# Nanobody designs against a type VI secretion protein from Acinetobacter sp. C16S1

Target sequence: MICILSFIFLTTACHAKSYNLTQEQMQIKNFGFSYCLTKFNSKPLSDEASKAMGGYFQKGNHDENAYKNIKEFINNYVVNDNNVYKDTNDKSILMTCLDLYNLKEYNDIVKKQDKFIFR

Starting nanobody (VHH) sequence: QVQLVESGGGLVQAGGSLRLSCAASGSTSGINSMGWYRQAPGKERELVAAIYTRSGDTYYADSVKGRFTISRDNAKNTVYLQMNSLKPEDTAVYYCAAVDLDRVKRYWGQGTQVTVSS

Computed backbone of the complex, before any changes:
């Protein structure tokens, strides 16, 4: 069916647009991932994450409200995730932050920050 | 509150050099990094170079690597951008910026014009 080829092409284009973030969105998404990683208990790892966080903030063109919103989302996510695993002393910070990075809700809030982009 | 004052811009022939300075004053103890952006007419502002105040680590845009050098004098709260081998495409307003990550704040200078004639 032409629609299946067009559907596969349209679905790929829709998924590409839905899953492909703009460069601006990727910068603040990676800022948030780096902020999440600052929660490592290991100082060398948390220091490296802080450098990455600063780098993505420096490269980005959002105003400060966007970054505050992203940090707030991540703080709430980490609190809720810790409540699930608190009794087992077991989920790595890296795994927590990768789960965040792949979360549909995280991509959604990243896109919502477009209203804070300088041009 | 942080205030940034740029200086050192001007007109220079291609192949020449300029040194930009940015003096920071005010509540500077929270600043994590300082850097330079540039904006040509009709273009988006782009990060050119940055320096992290604690580590001294630097970043350069690919278009300026090997030609530009960022440095900082911590005692004077001043960053410098040494611009060598200037090209006409380097023509822009250059803005100093300072970043406070804890407050998620970016402070801007007023900008200094750099014009490179062919």
């Amino acid at each position: 069916m032409i629609c299946i080829l067009s559907f596969i092409f349209l679905t790929t284009a829709c998924h590409a647009k839905s899953y492909n973030l703009t460069q601006e969105q990727m910068q603040i998404k990676n800022f948030g991932f780096s902020y999440c990683l600052t929660k490592f208990n290991s100082k060398p790892l948390s220091d490296e994450a802080s450098k990455a966080m600063g780098g993505y903030f420096q490269k980005g063109n959002h105003d400060e409200n966007a970054y505050k919103n992203i940090k707030e989302f991540i703080n709430n996510y980490v609190v809720n995730d810790n409540n699930v695993y608190k009794d087992t002393n077991d989920k790595s910070i890296l795994m927590t932050c990768l789960d965040l990075y792949n979360l549909k809700e995280y991509n959604d809030i990243v896109k919502k920050q477009d209203k804070f982009i300088f041009r | 509150q942080v205030q940034l004052v740029e200086s050192g811009g001007g007109l220079v022939q291609a192949g020449g050099s300029l040194r930009l300075s940015c003096a920071a004053s005010g509540s500077t103890s929270g600043i994590n990094s300082m850097g330079w952006y540039r904006q040509a007419p009709g273009k988006e502002r782009e990060l050119v170079a940055a320096i992290y105040t604690r580590s001294g680590d630097t970043y350069y845009a690919d278009s300026v690597k090997g030609r530009f050098t960022i440095s900082r004098d911590n005692a004077k709260n001043t960053v410098y951008l040494q611009m060598n081998s200037l090209k006409p495409e380097d023509t822009a307003v250059y803005y100093c910026a300072a970043v406070d990550l804890d407050r998620v704040k970016r402070y801007w200078g007023q900008g200094t014009q750099v014009t490179v004639s062919s």

The site was largely helical, centred on target Phe57 and Gln58 and the adjoining loop from Gly60 to Asp63. Numbering ran sequentially along each chain, not by an antibody scheme. All structures were modelled, so every effect on binding is a prediction. Each design changed the template, meaning the best binder up to that point.

1. Methionine went in place of Arg54, which lay near target Lys43, and isoleucine in place of Val104, which touched target Phe57, Glu64, Tyr67 and Lys68. Predicted binding was on par with the template, which was retained. Met54 had no steady partner, and Ile104 reached target Phe31 and Lys71. Neither removing a like charge nor gaining framework hydrogen bonds brought a net benefit.

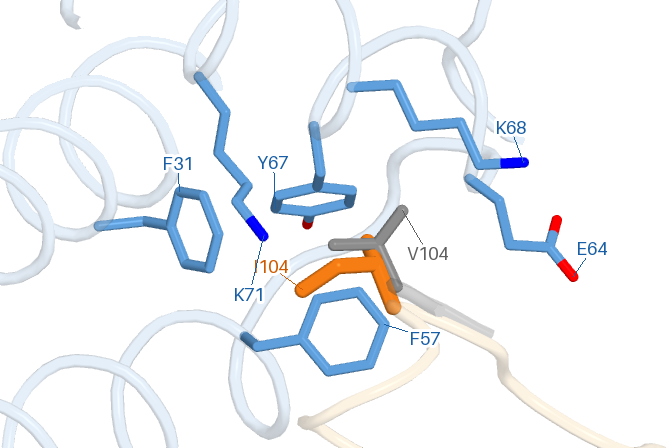
Isoleucine (orange) in place of Val104 (gray), with target residues including Phe31, Phe57 and Tyr67 (blue). In every panel, a dashed line is a polar contact in that particular model; some don't hold up in repeat predictions, and the text doesn't count them.

2. Alanine went in place of Val99 and histidine in place of Arg106. Both old residues touched target Phe57, and the arginine hydrogen-bonded to the target backbone at Phe57, Gly60 and His62. The predicted effect on binding was negative. The binder could not be placed reliably, perhaps because histidine lacked arginine's reach.

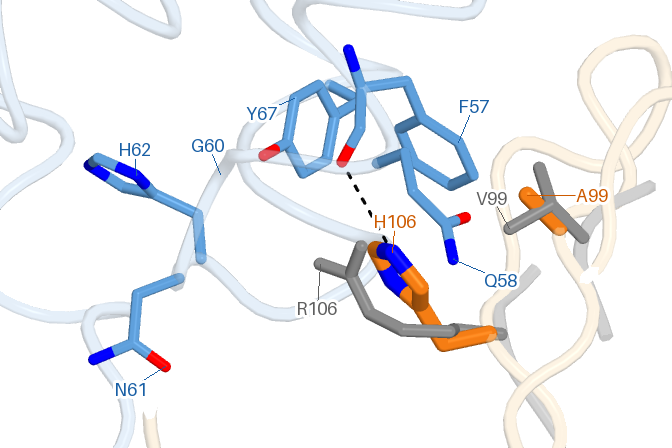
Alanine in place of Val99 and histidine in place of Arg106, with target Phe57, Gly60 and His62.

3. Serine went in place of Ala50, which rested against target Gln58, and threonine in place of Ser55, which grazed target Lys51. The pair was predicted to enhance affinity and entered the template. Thr55 remained peripheral, while Ser50 hydrogen-bonded to target Gln58, plausibly giving that amide a useful polar partner.

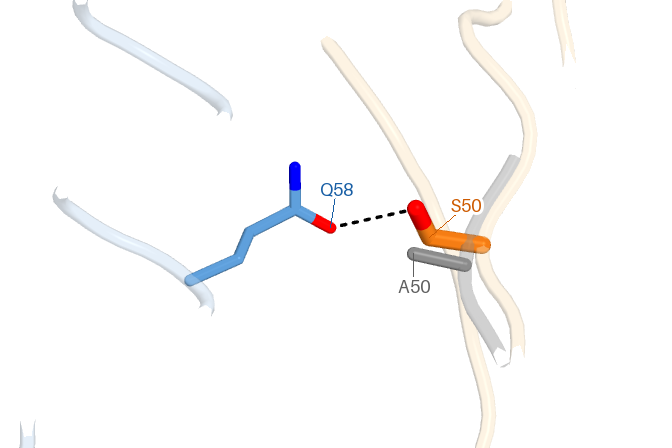
Serine in place of Ala50, with target Gln58.

4. Serine went in place of Arg54, which by now had no lasting target contact. Modelled binding was about the same, and the template stayed. Serine found no partner either, suggesting a position outside the interface.

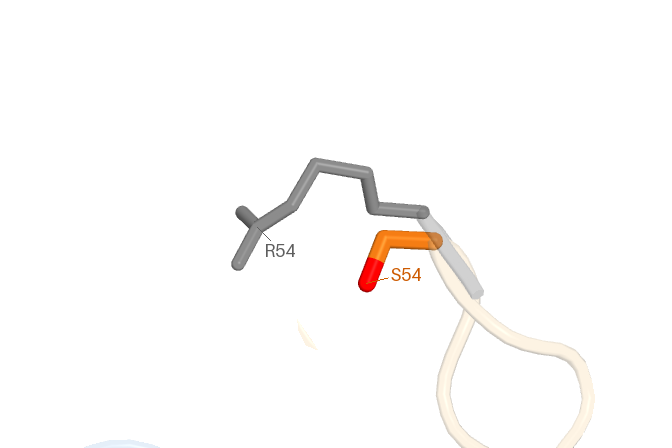
Serine in place of Arg54, with no target residue near enough to draw.

5. Isoleucine went in place of Ser33, which hydrogen-bonded to target Gln58, and arginine in place of Lys105, which formed a salt bridge with target Glu64. This design was far superior in predicted binding and became the template. Ile33 packed against target Gly54 and Gln58, Arg105 kept the bridge, and the backbone of binder Asp102 bonded to target Lys71. Covering the exposed helix surface at a glycine may have helped, though neither change was tested alone.

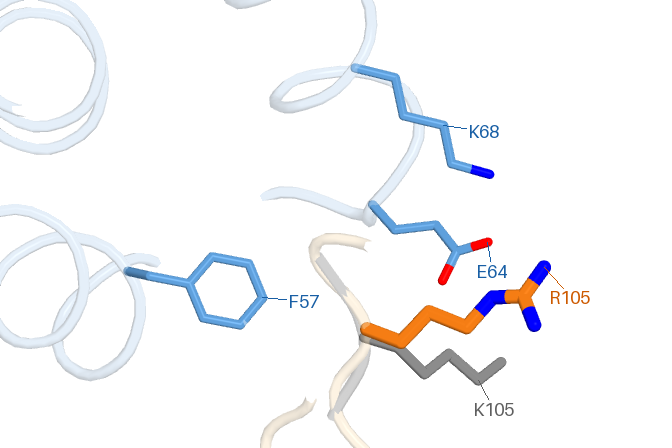
Arginine in place of Lys105, with target Phe57, Glu64 and Lys68.

6. Leucine went in place of Val99, which touched target Phe57, and glycine in place of Val104, which touched target Phe31, Phe57, Tyr67 and Lys68. The computed effect on binding was positive, and both were kept. Leu99 spanned target Phe57 and Gln58. Gly104 made little contact, but binder Arg106 gained hydrogen bonds to target Tyr67 and the His62 backbone, losing one to the Gln58 backbone. Glycine may have let CDR3 settle closer.

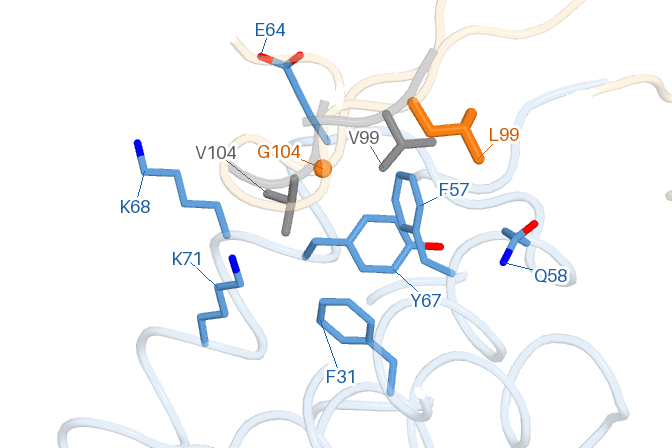
Leucine in place of Val99 and glycine in place of Val104, with target Phe57, Gln58 and Tyr67.

7. Valine went in place of Leu101, which covered target Met53, Gly54 and Phe57 and bonded through its backbone to target Lys71. The change was modelled as affinity-enhancing and carried forward. Val101 kept the packing without that bond. A compact side chain may have fitted better, but the contacts did not explain the gain.

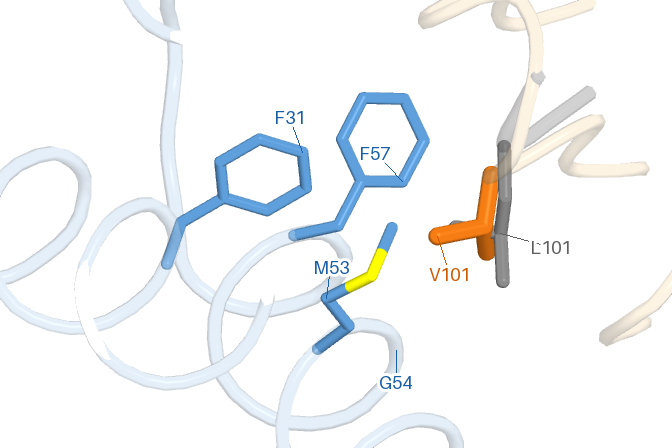
Valine in place of Leu101, with target Met53, Gly54 and Phe57.

8. Tyrosine went in place of Arg103, which only brushed target Glu64. Predicted binding was about the same, so the template stood. Tyr103 was equally remote, which probably made the lost charge unimportant.

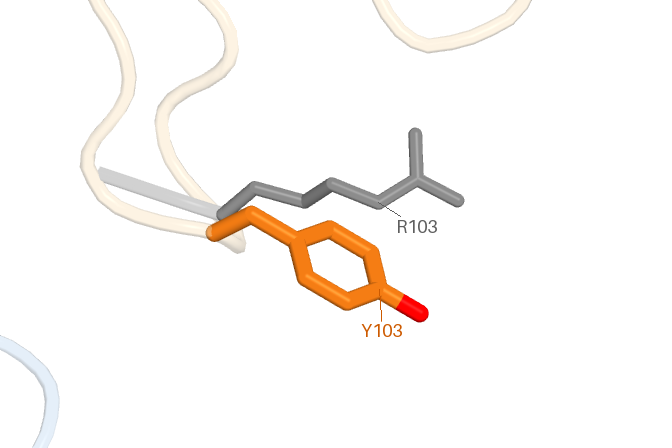
Tyrosine in place of Arg103, with no target residue within drawing range.

9. Isoleucine went in place of Leu99, which lay against target Phe57 and Gln58. In predicted binding, this made the design far inferior to the template. Ile99 kept only Phe57, although binder Ile33 picked up Gln58. Because the two side chains are isomers, shape was the likely cause: branching next to the backbone seemed to fit poorly.

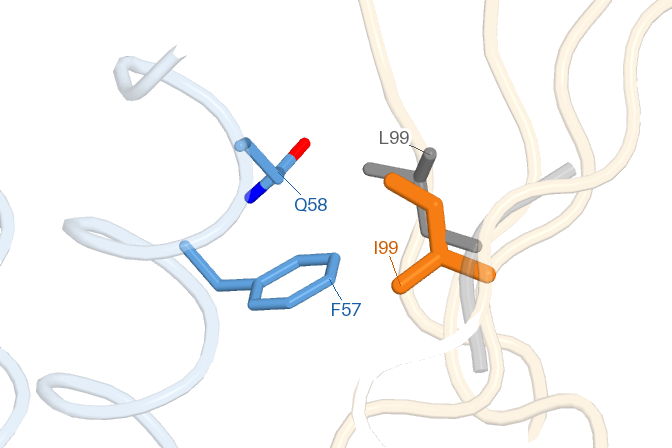
Isoleucine in place of Leu99, with target Phe57 and Gln58.

10. Tryptophan went in place of Tyr59, which leaned on target Lys59, and valine in place of Leu99, which touched target Phe57 and Gln58. The modelled effect on binding was strongly negative. Trp59 scarcely met the lysine, and Val99, like isoleucine, missed Gln58. Either loss could have contributed.

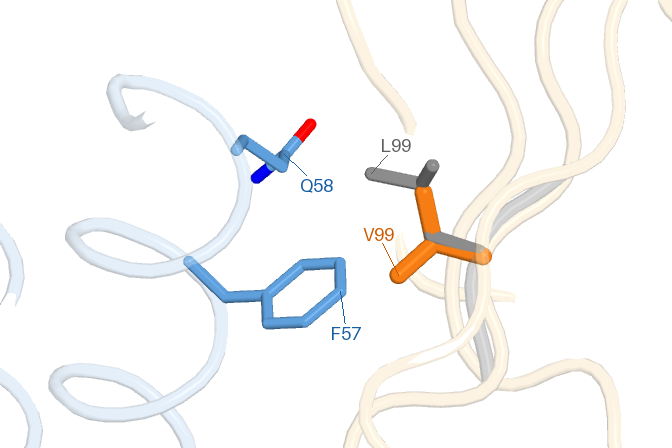
Valine in place of Leu99, with target Phe57 and Gln58.

11. Glutamine went in place of the unpartnered Arg54, and leucine in place of Arg106, which bonded to the target backbone and Tyr67 and touched target Phe57 and Phe118. The pair was predicted to reduce affinity sharply. Neither new residue held a contact. Position 54 had tolerated substitution, so the likelier cause was leucine's inability to replace arginine's hydrogen bonds.

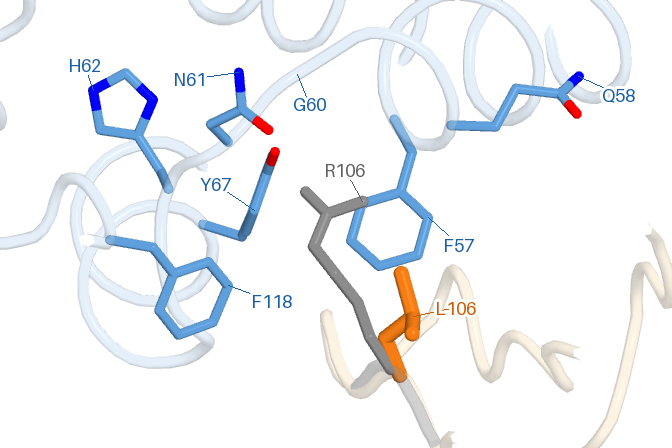
Leucine in place of Arg106, with target Phe57, Gly60, His62, Tyr67 and Phe118.

12. Leucine went in place of Gly104, which skimmed the target, and valine in place of Arg105, the partner of target Glu64. With both changes, computed binding was weaker than the template's. Leu104 packed against target Phe31, Phe57, Tyr67 and Lys68, but the salt bridge disappeared, as did the bond from binder Asp102 to target Lys71. The added packing apparently did not compensate.

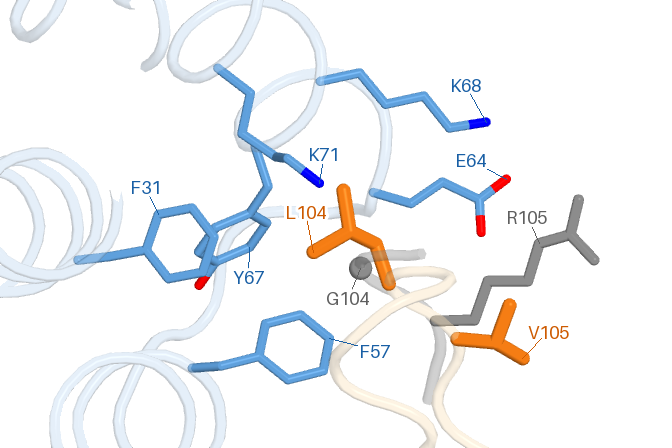
Leucine in place of Gly104 and valine in place of Arg105, with target Phe57, Glu64 and Tyr67.

13. Leucine went in place of Asp100, which hardly reached target Phe57. Expected binding was on par with the template, which was kept. Leu100 made similarly faint contact, so its hydrophobic surface probably went unused.

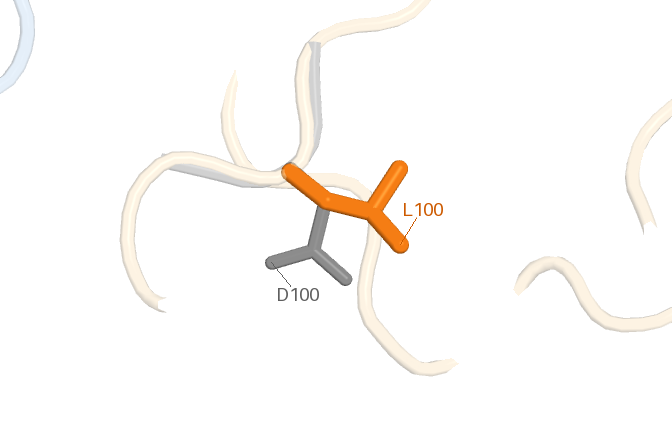
Leucine in place of Asp100, with no target residue close enough to show.

14. Leucine went in place of Tyr52, which bonded to the target backbone at Lys51 and Gly55, and glutamate in place of Val101, which covered target Met53, Gly54 and Phe57. The predicted effect on binding was strongly negative. Leu52 lost contact, and binder Asp57 lost its salt bridge to target Lys51. Glu101 bonded to the target's Gly54 backbone but left Met53, and its charge may have suited this nonpolar patch poorly.

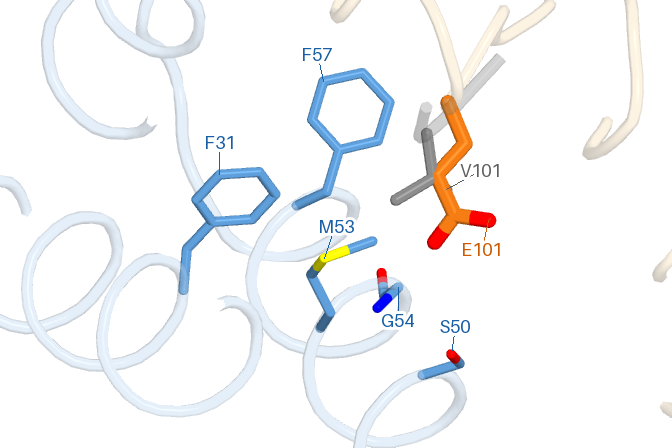
Glutamate in place of Val101, with target Met53, Gly54 and Phe57.

15. Lysine went in place of Gly104, which lightly touched target Phe57, Asp63, Glu64 and Tyr67. The change was modelled as strongly affinity-reducing. No dependable bound arrangement emerged, so contacts offered no explanation. Lost backbone freedom or repulsion from target Lys68 and Lys71 was possible.

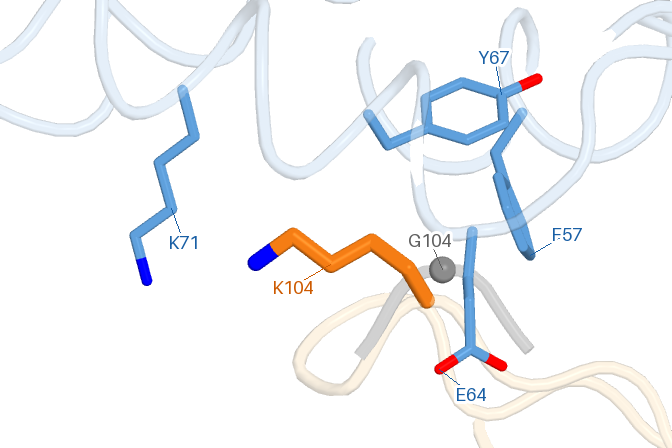
Lysine in place of Gly104, with target Phe57, Glu64, Tyr67 and Lys71.

16. Threonine went in place of Ile33, which covered target Gly54, and proline in place of Tyr59, which touched target Lys59. With these changes, predicted binding was far weaker than the template's. Thr33 shifted to target Gln58, Pro59 left the lysine, and binder Tyr52 lost its bonds to the target backbone. Proline may have distorted the strand supporting CDR2, although its effect was not isolated.

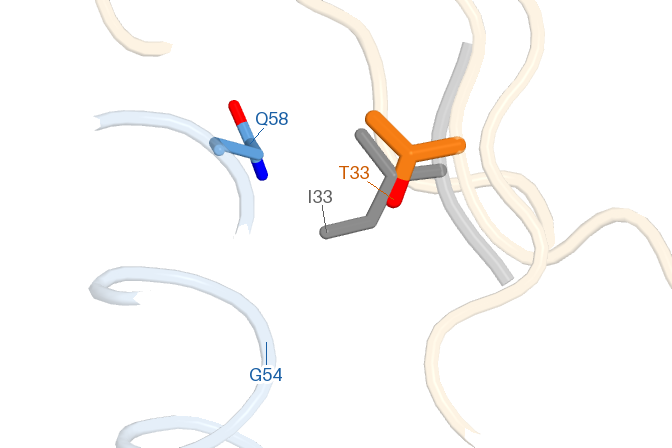
Threonine in place of Ile33, with target Gly54 and Gln58.

17. Valine went in place of Leu99, which spanned target Phe57 and Gln58, and alanine in place of the lightly contacting Gly104. The design was far inferior to the template in computed binding. Val99 again missed Gln58. Ala104 met target Phe57 and Tyr67, while binder Arg106 lost its bond to that tyrosine, so even a methyl group may have crowded the loop.

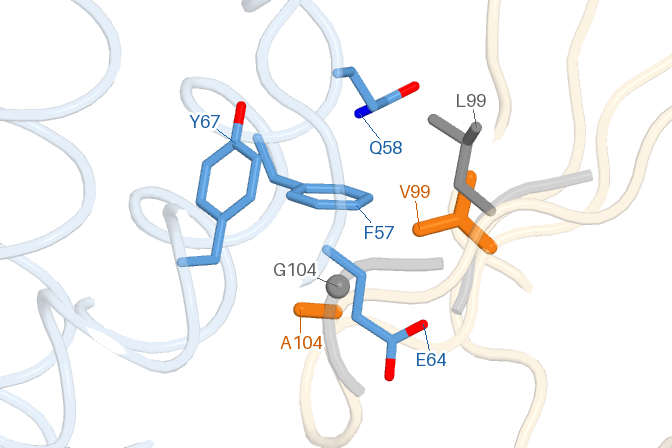
Valine in place of Leu99 and alanine in place of Gly104, with target Phe57, Gln58 and Tyr67.

18. Asparagine went in place of Tyr52, which engaged target Lys51 and Gly55, and isoleucine in place of Val101, which touched target Met53, Gly54 and Phe57. The expected effect on binding was negative. Asn52 made no stable contact, probably being too short, and Ile101 no longer touched Met53 despite its extra bulk.

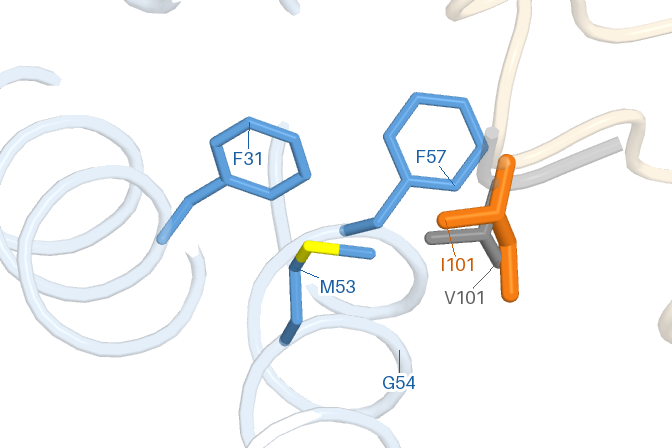
Isoleucine in place of Val101, with target Met53, Gly54 and Phe57.

Design 7 was the best overall, carrying Ile33, Ser50, Thr55, Leu99, Val101, Gly104 and Arg105. Its interface was modelled with confidence, and its predicted binding was far better than the starting nanobody's.

Final sequence: QVQLVESGGGLVQAGGSLRLSCAASGSTSGINIMGWYRQAPGKERELVASIYTRTGDTYYADSVKGRFTISRDNAKNTVYLQMNSLKPEDTAVYYCAALDVDRGRRYWGQGTQVTVSS

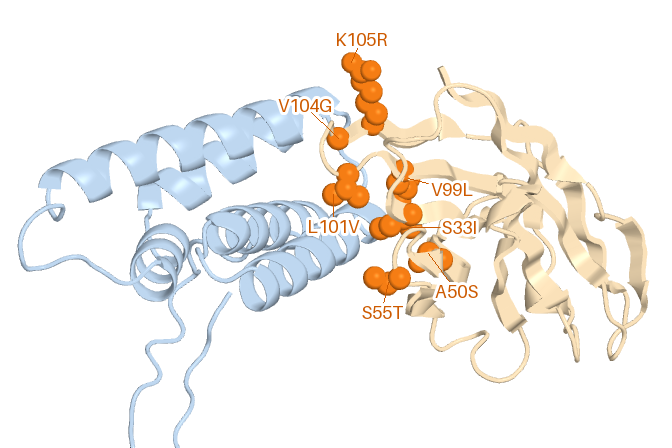
The final complex, with the target pale blue, the binder pale orange and the changed side chains as orange spheres.

The predictions favored closely fitted nonpolar side chains over the target helix from Met53 to Gln58: isoleucine at binder position 33, leucine at 99 and valine at 101, the last two supported by single changes. Around these, they favored polar partners. Binder Arg106 and Tyr52 bonded to the target backbone, Ser50 to target Gln58, and binder Asp57 and Arg105 paired with target Lys51 and Glu64. Glycine at 104 and tyrosine at 59 accompanied the best result, while binder positions 54, 100 and 103 tolerated the changes tried. The predictions disfavored isoleucine at 99 and lysine at 104. On the less direct evidence of paired changes, they also argued against valine at 99, a negative charge at 101, and replacing Tyr52, Tyr59 or Arg106.